Nanobody design against a nuclear transport factor 2 family protein

Target, a nuclear transport factor 2 family protein from Micrococcales: MTTTRTPEEVFAHHGQTLGGEDLEGIISDYADDAILIVQGKVYRGKDGARQVFIQLLSDVPQAQWELETVFADDVLYLGWKATGGGRKVENGVDTFIFADGMIRVQTVVYTVQPA

Starting binder, a nanobody: EVQLVESGGGLVQPGGSLRLSCAASGRTLSSFTMAWFRQAPGQEREFVAGIRWSDGSTLYADSVRGRFTNSRDNSKNTLYLQMNSLRAEDTAVYYCAATNFYSRDFSTFAAFMRYWGQGTLVTVSS

This is the structural model for those sequences.
């Protein structure tokens, strides 16, 4: 009997697909009614997630990532840094809310700098 | 892609030493973090030691701190694990792994490994 993925399992898959720059894999973790709020702008569903991650992968291509995670039930606080393509992020902060084995809500703030 | 090949495993007496090697090929390691994991029969795979390739920062599981040393040779694309003061509980298959992620929380770190070697057996037998 298979069970619904836990938040930790969803996030692990998200990290693997992000690290491999697998855009379709990244998007597969988002609910059809997901809400992403990135730098104060709202993106919805899988199409919204696609736009967000096209931009992020362009900002820091082939990145090395450093992560700090705090899970609480269905909520994840993520601090992150990235370096790629001659650029870096040192102040990335996300919050995730998971539901039904999917990412349902995500907020993201980050600033891109020269590396 | 990255290919990882471990070597250096074998039979050793308690208190002895062994040095494991993990040769990487396919891509340069400058953007990767590499790690050693081990798995004893009937147990879950556990983190042993990690190293961020770019700056040499290392992280160790509490059970091996002070006894094992992780190091790298950039010119050979090779990760080493020097294992001293070996104990019976160190008996396991040791795996080399690599990822473009780093975290001080090694449980999250393990989940993000993208490449794995086939393993090398270390047996510590009295």
């Amino acid at each position: 009997m298979t069970t619904t993925r836990t938040p930790e399992e969803v996030f692990a898959h998200h990290g693997q697909t992000l690290g491999g720059e697998d855009l379709e894999g990244i998007i597969s973790d988002y609910a059809d009614d997901a809400i992403l709020i990135v730098q104060g702008k709202v993106y919805r569903g899988k199409d919204g997630a696609r736009q967000v991650f096209i931009q992020l992968l362009s900002d820091v291509p082939q990145a090395q990532w450093e992560l700090e995670t705090v899970f609480a039930d269905d909520v994840l606080y993520l601090g992150w840094k990235a370096t790629g393509g001659g650029r870096k992020v040192e102040n990335g902060v996300d919050t995730f809310i998971f539901a039904d084995g999917m990412i349902r809500v995500q907020t993201v703030v980050y600033t891109v700098q020269p590396a | 892609e990255v290919q990882l090949v471990e070597s250096g495993g074998g039979l050793v007496q308690p208190g002895g030493s062994l040095r494991l090697s993990c040769a990487a090929s396919g891509r340069t390691l400058s953007s990767f973090t590499m790690a050693w994991f081990r798995q004893a029969p009937g147990q879950e795979r556990e983190f042993v030691a990690g190293i961020r390739w770019s700056d040499g920062s290392t992280l160790y599981a509490d059970s091996v701190r002070g006894r094992f040393t992780n190091s790298r040779d950039n010119s050979k694309n090779t990760l080493y694990l020097q294992m001293n003061s070996l104990r019976a509980e160190d008996t396991a298959v040791y795996y080399c792994a690599a990822t473009n992620f780093y975290s001080r929380d090694f449980s999250t770190f393990a989940a993000f490994m993208r490449y794995w070697g086939q393993g090398t057996l270390v047996t510590v037998s009295s």

The site combines a helical patch (target E8, F11, A12, G15, Q16, G19 and G20), a strand patch (Q64 to L67, T69 and F71) and the loop residue A63. Numbering is sequential along each chain rather than by an antibody scheme. All structures and binding effects here are computed, with no experimental measurement.

The nanobody starts out using mainly CDR3. Its N100 and Y102 pair with the target strand through backbone hydrogen bonds, while its F101 and F112 rest against both helix and strand. From CDR2, R52 forms a salt bridge with target E66. Every replacement is made in the binder, on the best design so far, called the incumbent.

Design 1. Y102F+T108I changes CDR3. Y102 pairs with the backbone of target W65 and L67 and leans on E66; T108 has no lasting contact. Relative to the starting design, the pair is predicted to benefit binding, and it becomes the incumbent. F102 keeps the same contacts, so the tyrosine hydroxyl appears dispensable. I108 still has no steady partner, and the contacts do not explain the gain.

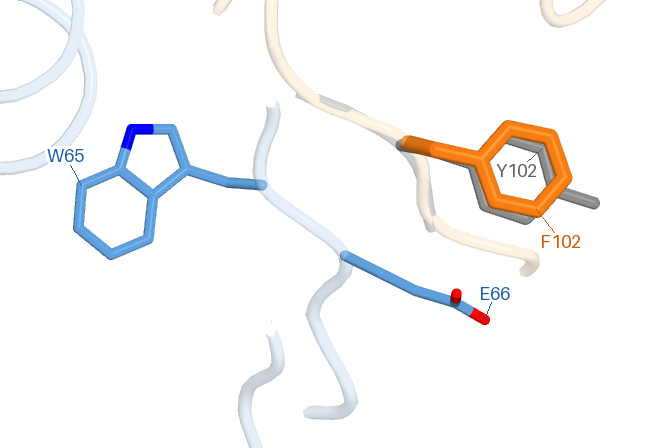
Y102F is shown beside target W65 and E66, with the old side chain gray, the new one orange and the target's residues blue. Only one of the repeated predictions is pictured each time, with dashes for its possible hydrogen bonds; the text counts only contacts that most of the models share.

Design 2. S31T+M34V+S103T alters CDR1 and CDR3. S31 grazes target Q64, M34 has no steady target contact, and S103 hydrogen-bonds to the backbone of target L67. The variant is predicted to outperform the incumbent, and all three replacements are carried forward. Their contacts are unchanged, but binder S54 gains a hydrogen bond to target Q64. Threonine keeps the hydroxyl at 103, and its branching may steady the loop, though no replacement is isolated.

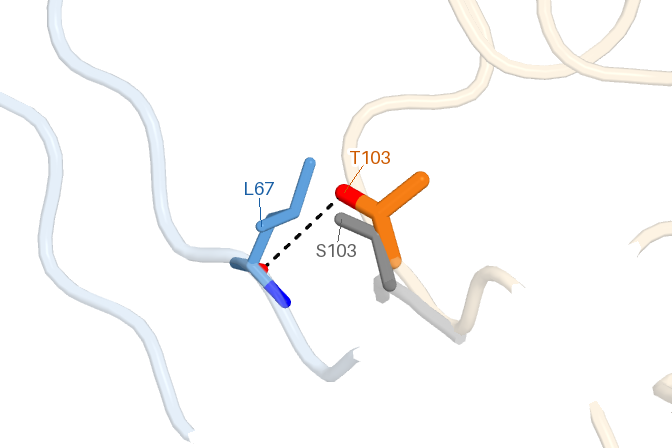
S103T is shown with target L67.

Design 3. In T31Y+F101V+R114H, the outgoing T31 brushes target Q64, F101 covers G15, G19, W65 and L67, and R114 hydrogen-bonds to the G19 backbone. In silico, affinity should stay about the same, so the incumbent remains. V101 holds only target W65 and L67, and binder S54 loses its bond. However, Y31 rests on target Q64, H114 bonds to the Q16 backbone and lies against G19, and binder I108 reaches target A12. Gains and losses may cancel.

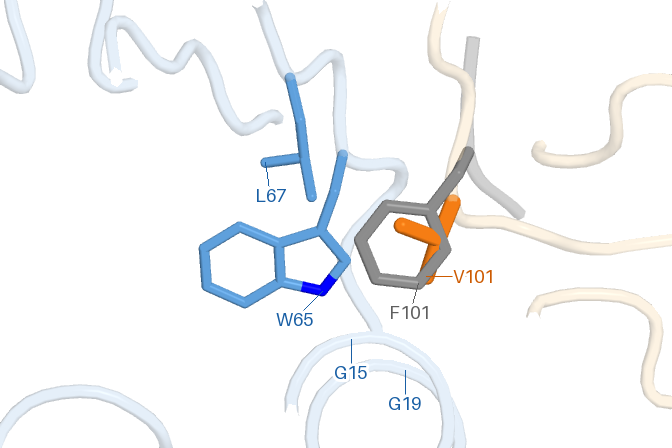
F101V is shown with target G15, G19, W65 and L67.

Design 4. T103D exchanges the threonine that hydrogen-bonds to the backbone of target L67. Interaction with the target is predicted to be strongly disfavoured, and the replacement is dropped. No reliable bound arrangement emerges, so reasons are inferred from the incumbent. Aspartate cannot donate a hydrogen bond as a hydroxyl does, and it would bring negative charge to a strand already carrying target E66 and E68.

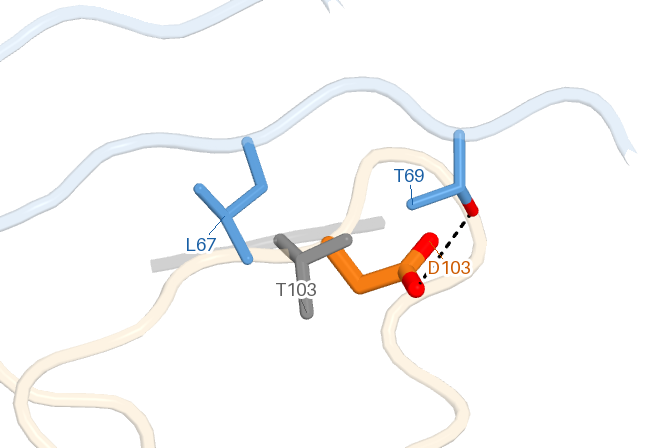
T103D is shown with target L67 and T69.

Design 5. S54D+N100S+D105S replaces three hydrogen-bonding residues. S54 bonds to target Q64, D105 to T69, and N100 to the backbone of G19 and A63. When modelled, the complex is greatly destabilized, and the incumbent stays. S105 still bonds to target T69, but D54 only skims Q64, and S100 keeps just its backbone pairing with W65. Serine is probably too short to bridge helix and loop as asparagine does, although the other replacements may share the cost.

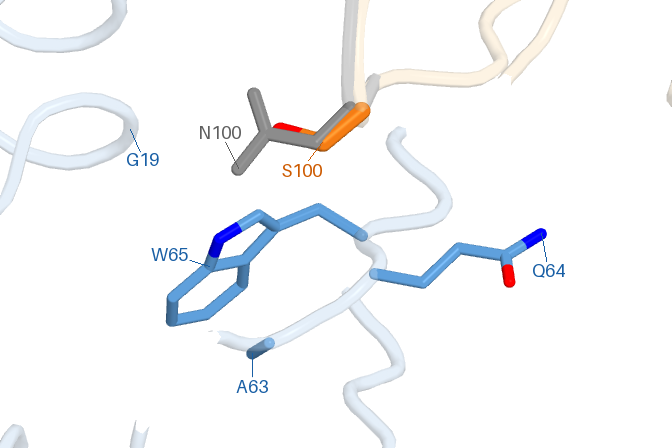
N100S is shown with target G19, A63, Q64 and W65.

Design 6. T31N+F112Y involves T31, lightly touching target Q64, and F112, seated against F11, A12, G15 and L67. The computed verdict is strongly destabilizing for binding, and neither is kept. N31 bonds to the backbone of target Q62, and the backbone of binder M113 to target Q16. Yet Y112 loses target G15, and binder I108 loses its contact with target F11. The added hydroxyl plausibly fits this nonpolar patch poorly.

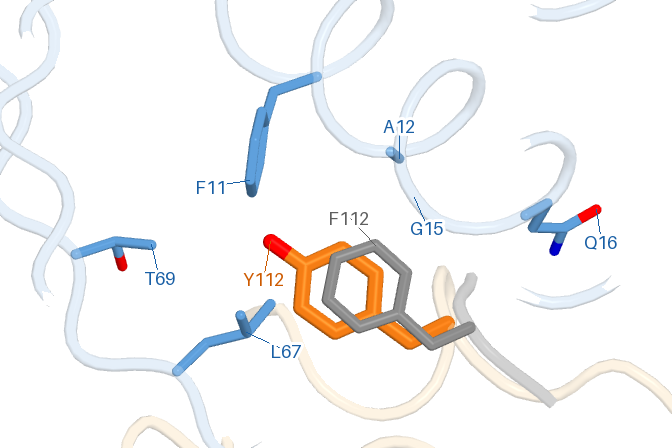
F112Y is shown with target F11, A12, G15, Q16, L67 and T69.

Design 7. F102L+T103V+R114Y changes F102, which pairs with the target strand, and T103 and R114, which bond to the backbone of target L67 and G19 respectively. The combination is likely detrimental to binding and is set aside. L102 preserves the pairing, but V103 and Y114 merely rest against their partners. Binder R104 gains contacts along the strand, including a salt bridge with target E66, which apparently cannot offset the lost hydrogen bonds.

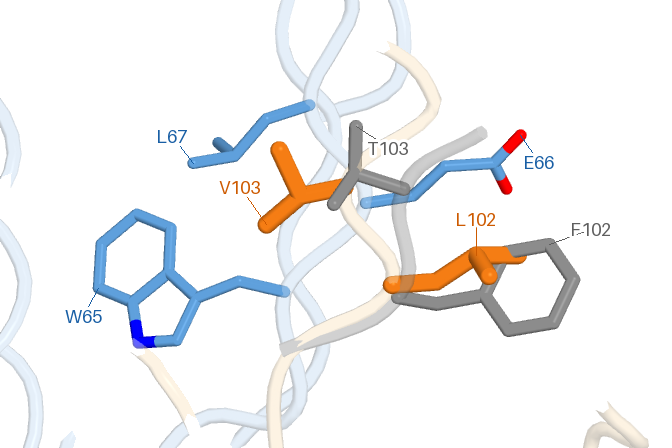
F102L and T103V are shown with target W65, E66 and L67.

Design 8. N100R+T103K puts long cationic side chains where N100 bridges target G19 and A63 and T103 bonds to L67. The variant is predicted to perform far worse than the incumbent, which stays. R100 turns to target Q62 and K103 bonds to T69, abandoning the original side-chain bonds. Other contacts appear, but binder D105, I108 and A111 lose theirs. The loop seems unable to accommodate these longer residues while keeping its seat.

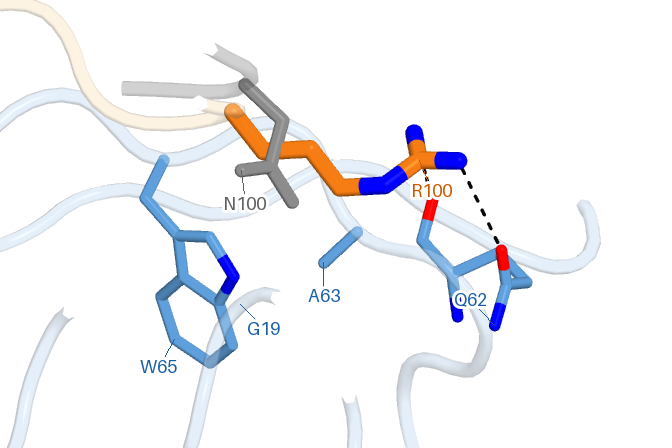
N100R is shown with target G19, Q62, A63 and W65.

Design 9. T31G+D105S+R114G shortens T31, at the fringe of target Q64, along with D105 and R114, bonded to target T69 and G19. In silico, this should lower affinity, so it is not retained. G31 still grazes target Q64, and S105 bonds to both side chain and backbone of T69. G114 has no steady contact, and binder S54 loses its bond. Removing the arginine is a plausible cause, as is the flexibility glycine adds.

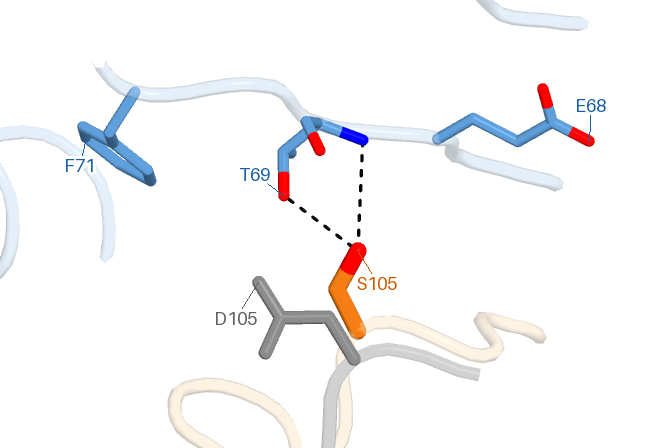
D105S is shown with target E68, T69 and F71.

Design 10. F32Y+V34M changes CDR1 residues that have no persistent target contact. Interaction is expected to be essentially unaffected, leaving the incumbent in place. Y32 just reaches target Q64, and M34 stays out of the interface. Binder S54 again loses its bond to target Q64, suggesting that this bond contributes little.

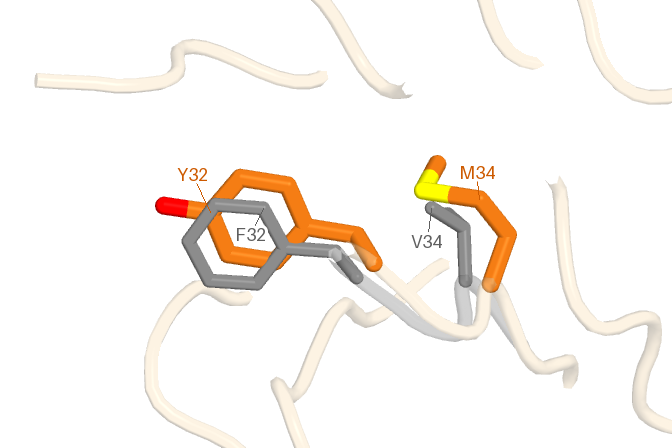
F32Y and V34M are shown, with no target residue near enough to draw.

Design 11. I108V trims a CDR3 side chain that now lies against target F11. When modelled, the complex is stabilized, and this becomes the incumbent. V108 lightly touches target F11, T69 and F71, while the backbone of binder M113 gains a hydrogen bond to target Q16. The gain belongs to this single replacement, perhaps because the smaller residue lets the loop settle differently.

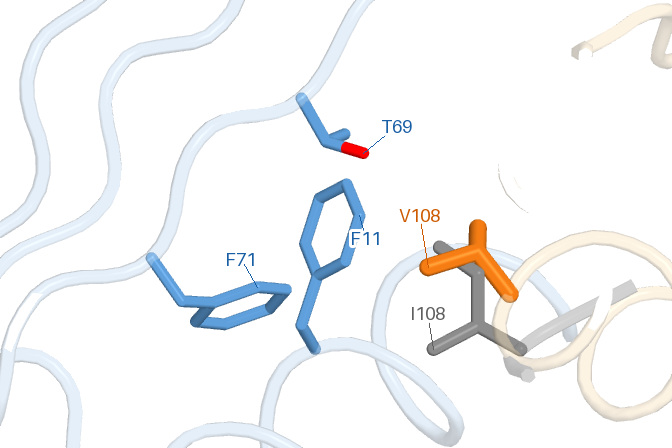
I108V is shown with target F11, T69 and F71.

Design 12. F112E replaces the ring that sits against target F11, A12, G15 and L67. The computed verdict is strongly destabilizing, and the incumbent is unchanged. The binder can no longer be placed with confidence. Glutamate probably gives up hydrophobic contact while forcing a charge onto a nonpolar surface.

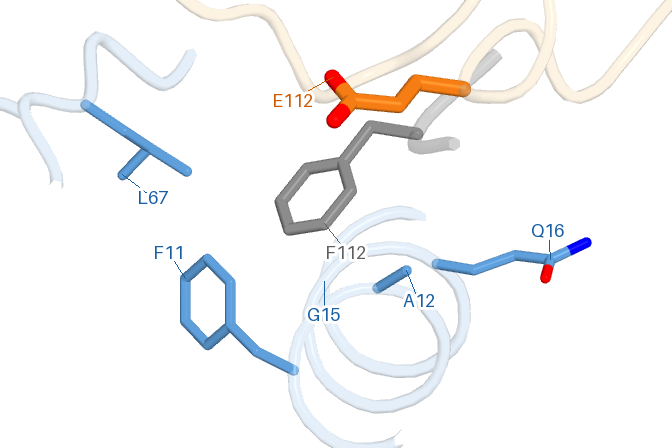
F112E is shown with target F11, A12, G15, Q16 and L67.

Design 13. S54D+R104N+F112V changes S54, bonded to target Q64, R104, which brushes E66 and L67, and F112 on the nonpolar patch. The set is likely very detrimental to binding and is discarded. D54 only grazes target Q64, although binder R52 now bonds to it, and N104 has no steady partner. V112 touches only target G15. Valine may be too short here, but S54D is also a suspect, having appeared in design 5.

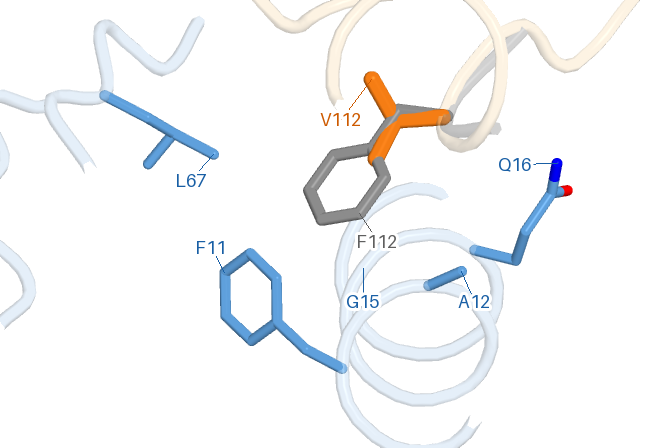
F112V is shown with target F11, A12, G15, Q16 and L67.

Design 14. T103S+V108I+F112L alters T103, which bonds to and rests on target L67, V108, which skims F11, T69 and F71, and the F112 ring. The variant is predicted to perform on par with the incumbent and does not displace it. S103 retains only slight contact with target L67. L112 covers target A12 and G15, while I108 meets F11 and F71. The two aliphatic residues seem to share the patch, possibly offsetting a loss at 103.

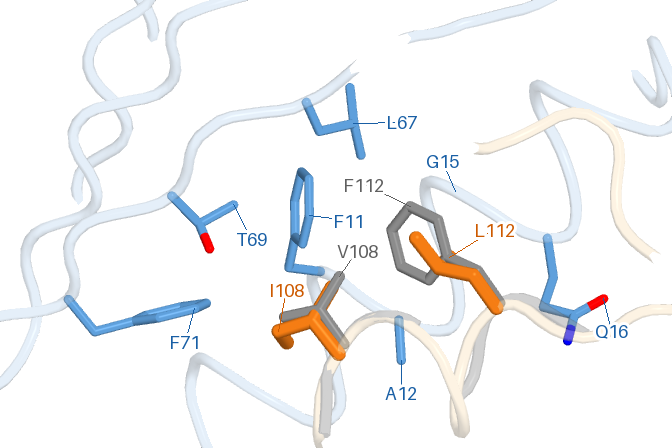
F112L and V108I are shown with target F11, A12, G15, Q16, L67, T69 and F71.

Design 15. D105E+F112T+R114K replaces D105, bonded to target T69, F112, on the nonpolar patch, and R114, now resting against target G19. In silico, affinity should fall sharply, so none is kept. No trustworthy complex is obtained. The replacements at 105 and 114 conserve charge, making the small, polar T112 the leading suspect, though this is unproven.

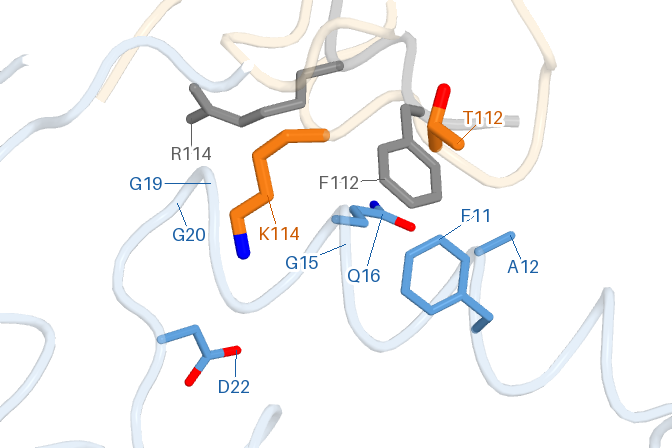
F112T and R114K are shown with target F11, A12, G15, Q16, G19, G20 and D22.

Design 16. S54V+M113R+R114I changes S54, bonded to target Q64, M113, whose backbone bonds to Q16, and R114, lying against G19. Interaction is predicted to be strongly disfavoured, and the incumbent stands. The binding arrangement is too uncertain to assign contacts. Shifting the charge from 114 to 113 might disturb the end of CDR3, but the cause is unresolved.

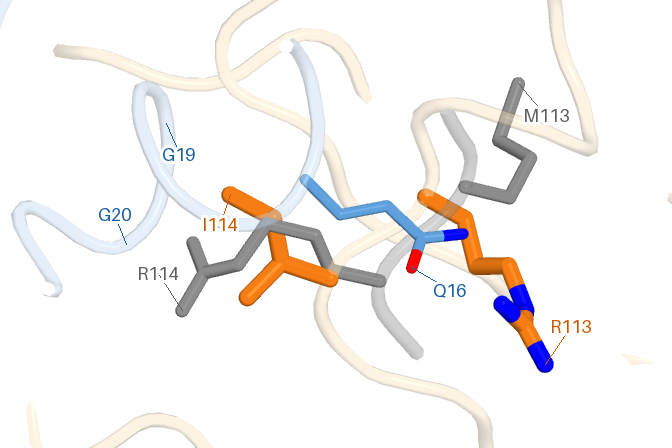
R114I and M113R are shown with target Q16, G19 and G20.

Design 17. T31G+R52L+F112L replaces T31, which grazes target Q62 and Q64, R52, which rests on Q64 and forms the salt bridge with E66, and F112 on the nonpolar patch. When modelled, the complex is about as stable as before, and the incumbent stays. G31 and L52 only brush target Q64, L112 covers A12 and G15, and binder S54 loses its bond. The salt bridge appears dispensable in this combination, perhaps because solvent exposure weakens it.

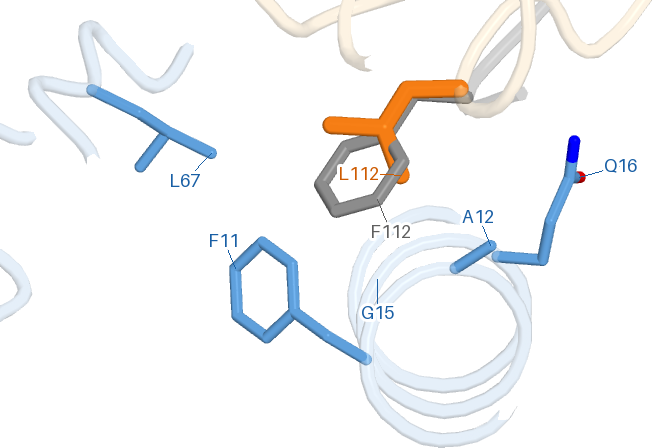
F112L is shown with target F11, A12, G15, Q16 and L67.

Design 18. T33S+V108I+F112L changes T33, a CDR1 residue without steady target contact, V108, lightly touching target F11, T69 and F71, and F112, against F11, A12, G15 and L67. The computed verdict is stabilizing for binding, and all three are adopted. I108 meets target F11 and F71, and L112 spans A12, G15 and Q16, although binder R114 no longer rests on target G19. S33 stays out of contact. Design 14 has the same aliphatic pair, so the difference may come from keeping T103, from S33, or from both.

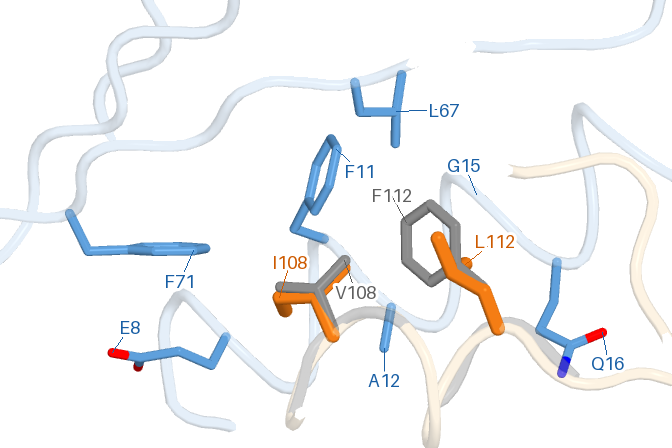
F112L and V108I are shown with target E8, F11, A12, G15, Q16, L67 and F71.

Design 18 is the best overall. It carries S31T+T33S+M34V+Y102F+S103T+T108I+F112L, has a confidently modelled interface, and is predicted to bind far better than the start.

Final binder: EVQLVESGGGLVQPGGSLRLSCAASGRTLSTFSVAWFRQAPGQEREFVAGIRWSDGSTLYADSVRGRFTNSRDNSKNTLYLQMNSLRAEDTAVYYCAATNFFTRDFSIFAALMRYWGQGTLVTVSS

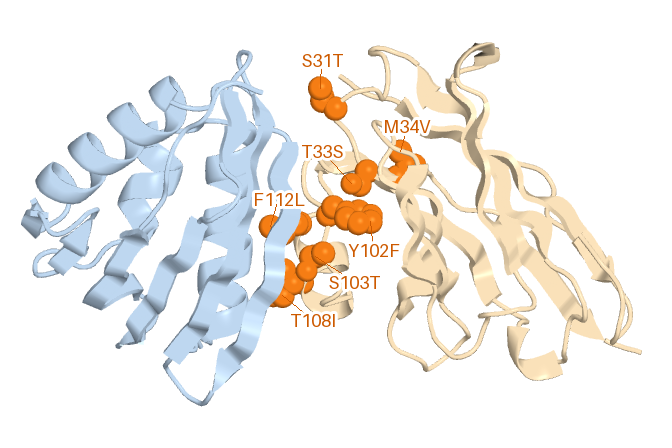
The whole final complex is shown, with the target pale blue, the binder pale orange and the side chains that differ from the start as orange spheres.

The predictions favour a CDR3 that pairs with the target strand and covers the adjacent helix. Along the strand, binder positions 100 and 102 make backbone bonds with target W65 and L67. Asparagine suits 100, where it bridges target G19 and A63, and phenylalanine serves at 101 and 102. Position 103 favours a small hydroxyl-bearing residue, with threonine in the best design, and 105 supplies a polar partner for target T69.

Over the helix, the predictions favour a sizeable nonpolar residue at binder 112, phenylalanine or leucine, with an aliphatic partner at 108. Valine is preferred there alongside F112, while the best design pairs isoleucine with L112. The binder backbone at 111 and 113 bonds to target Q16, as does R114; histidine is tolerated at 114 in one combination. CDR1 and the CDR2 contacts with target Q64 and E66 appear more negotiable.

The clearest things to avoid are aspartate at binder 103 and glutamate at 112, each predicted to be very harmful alone. Evidence from combined replacements also argues against tyrosine, valine or threonine at 112, serine or arginine at 100, valine or lysine at 103, and aspartate at 54.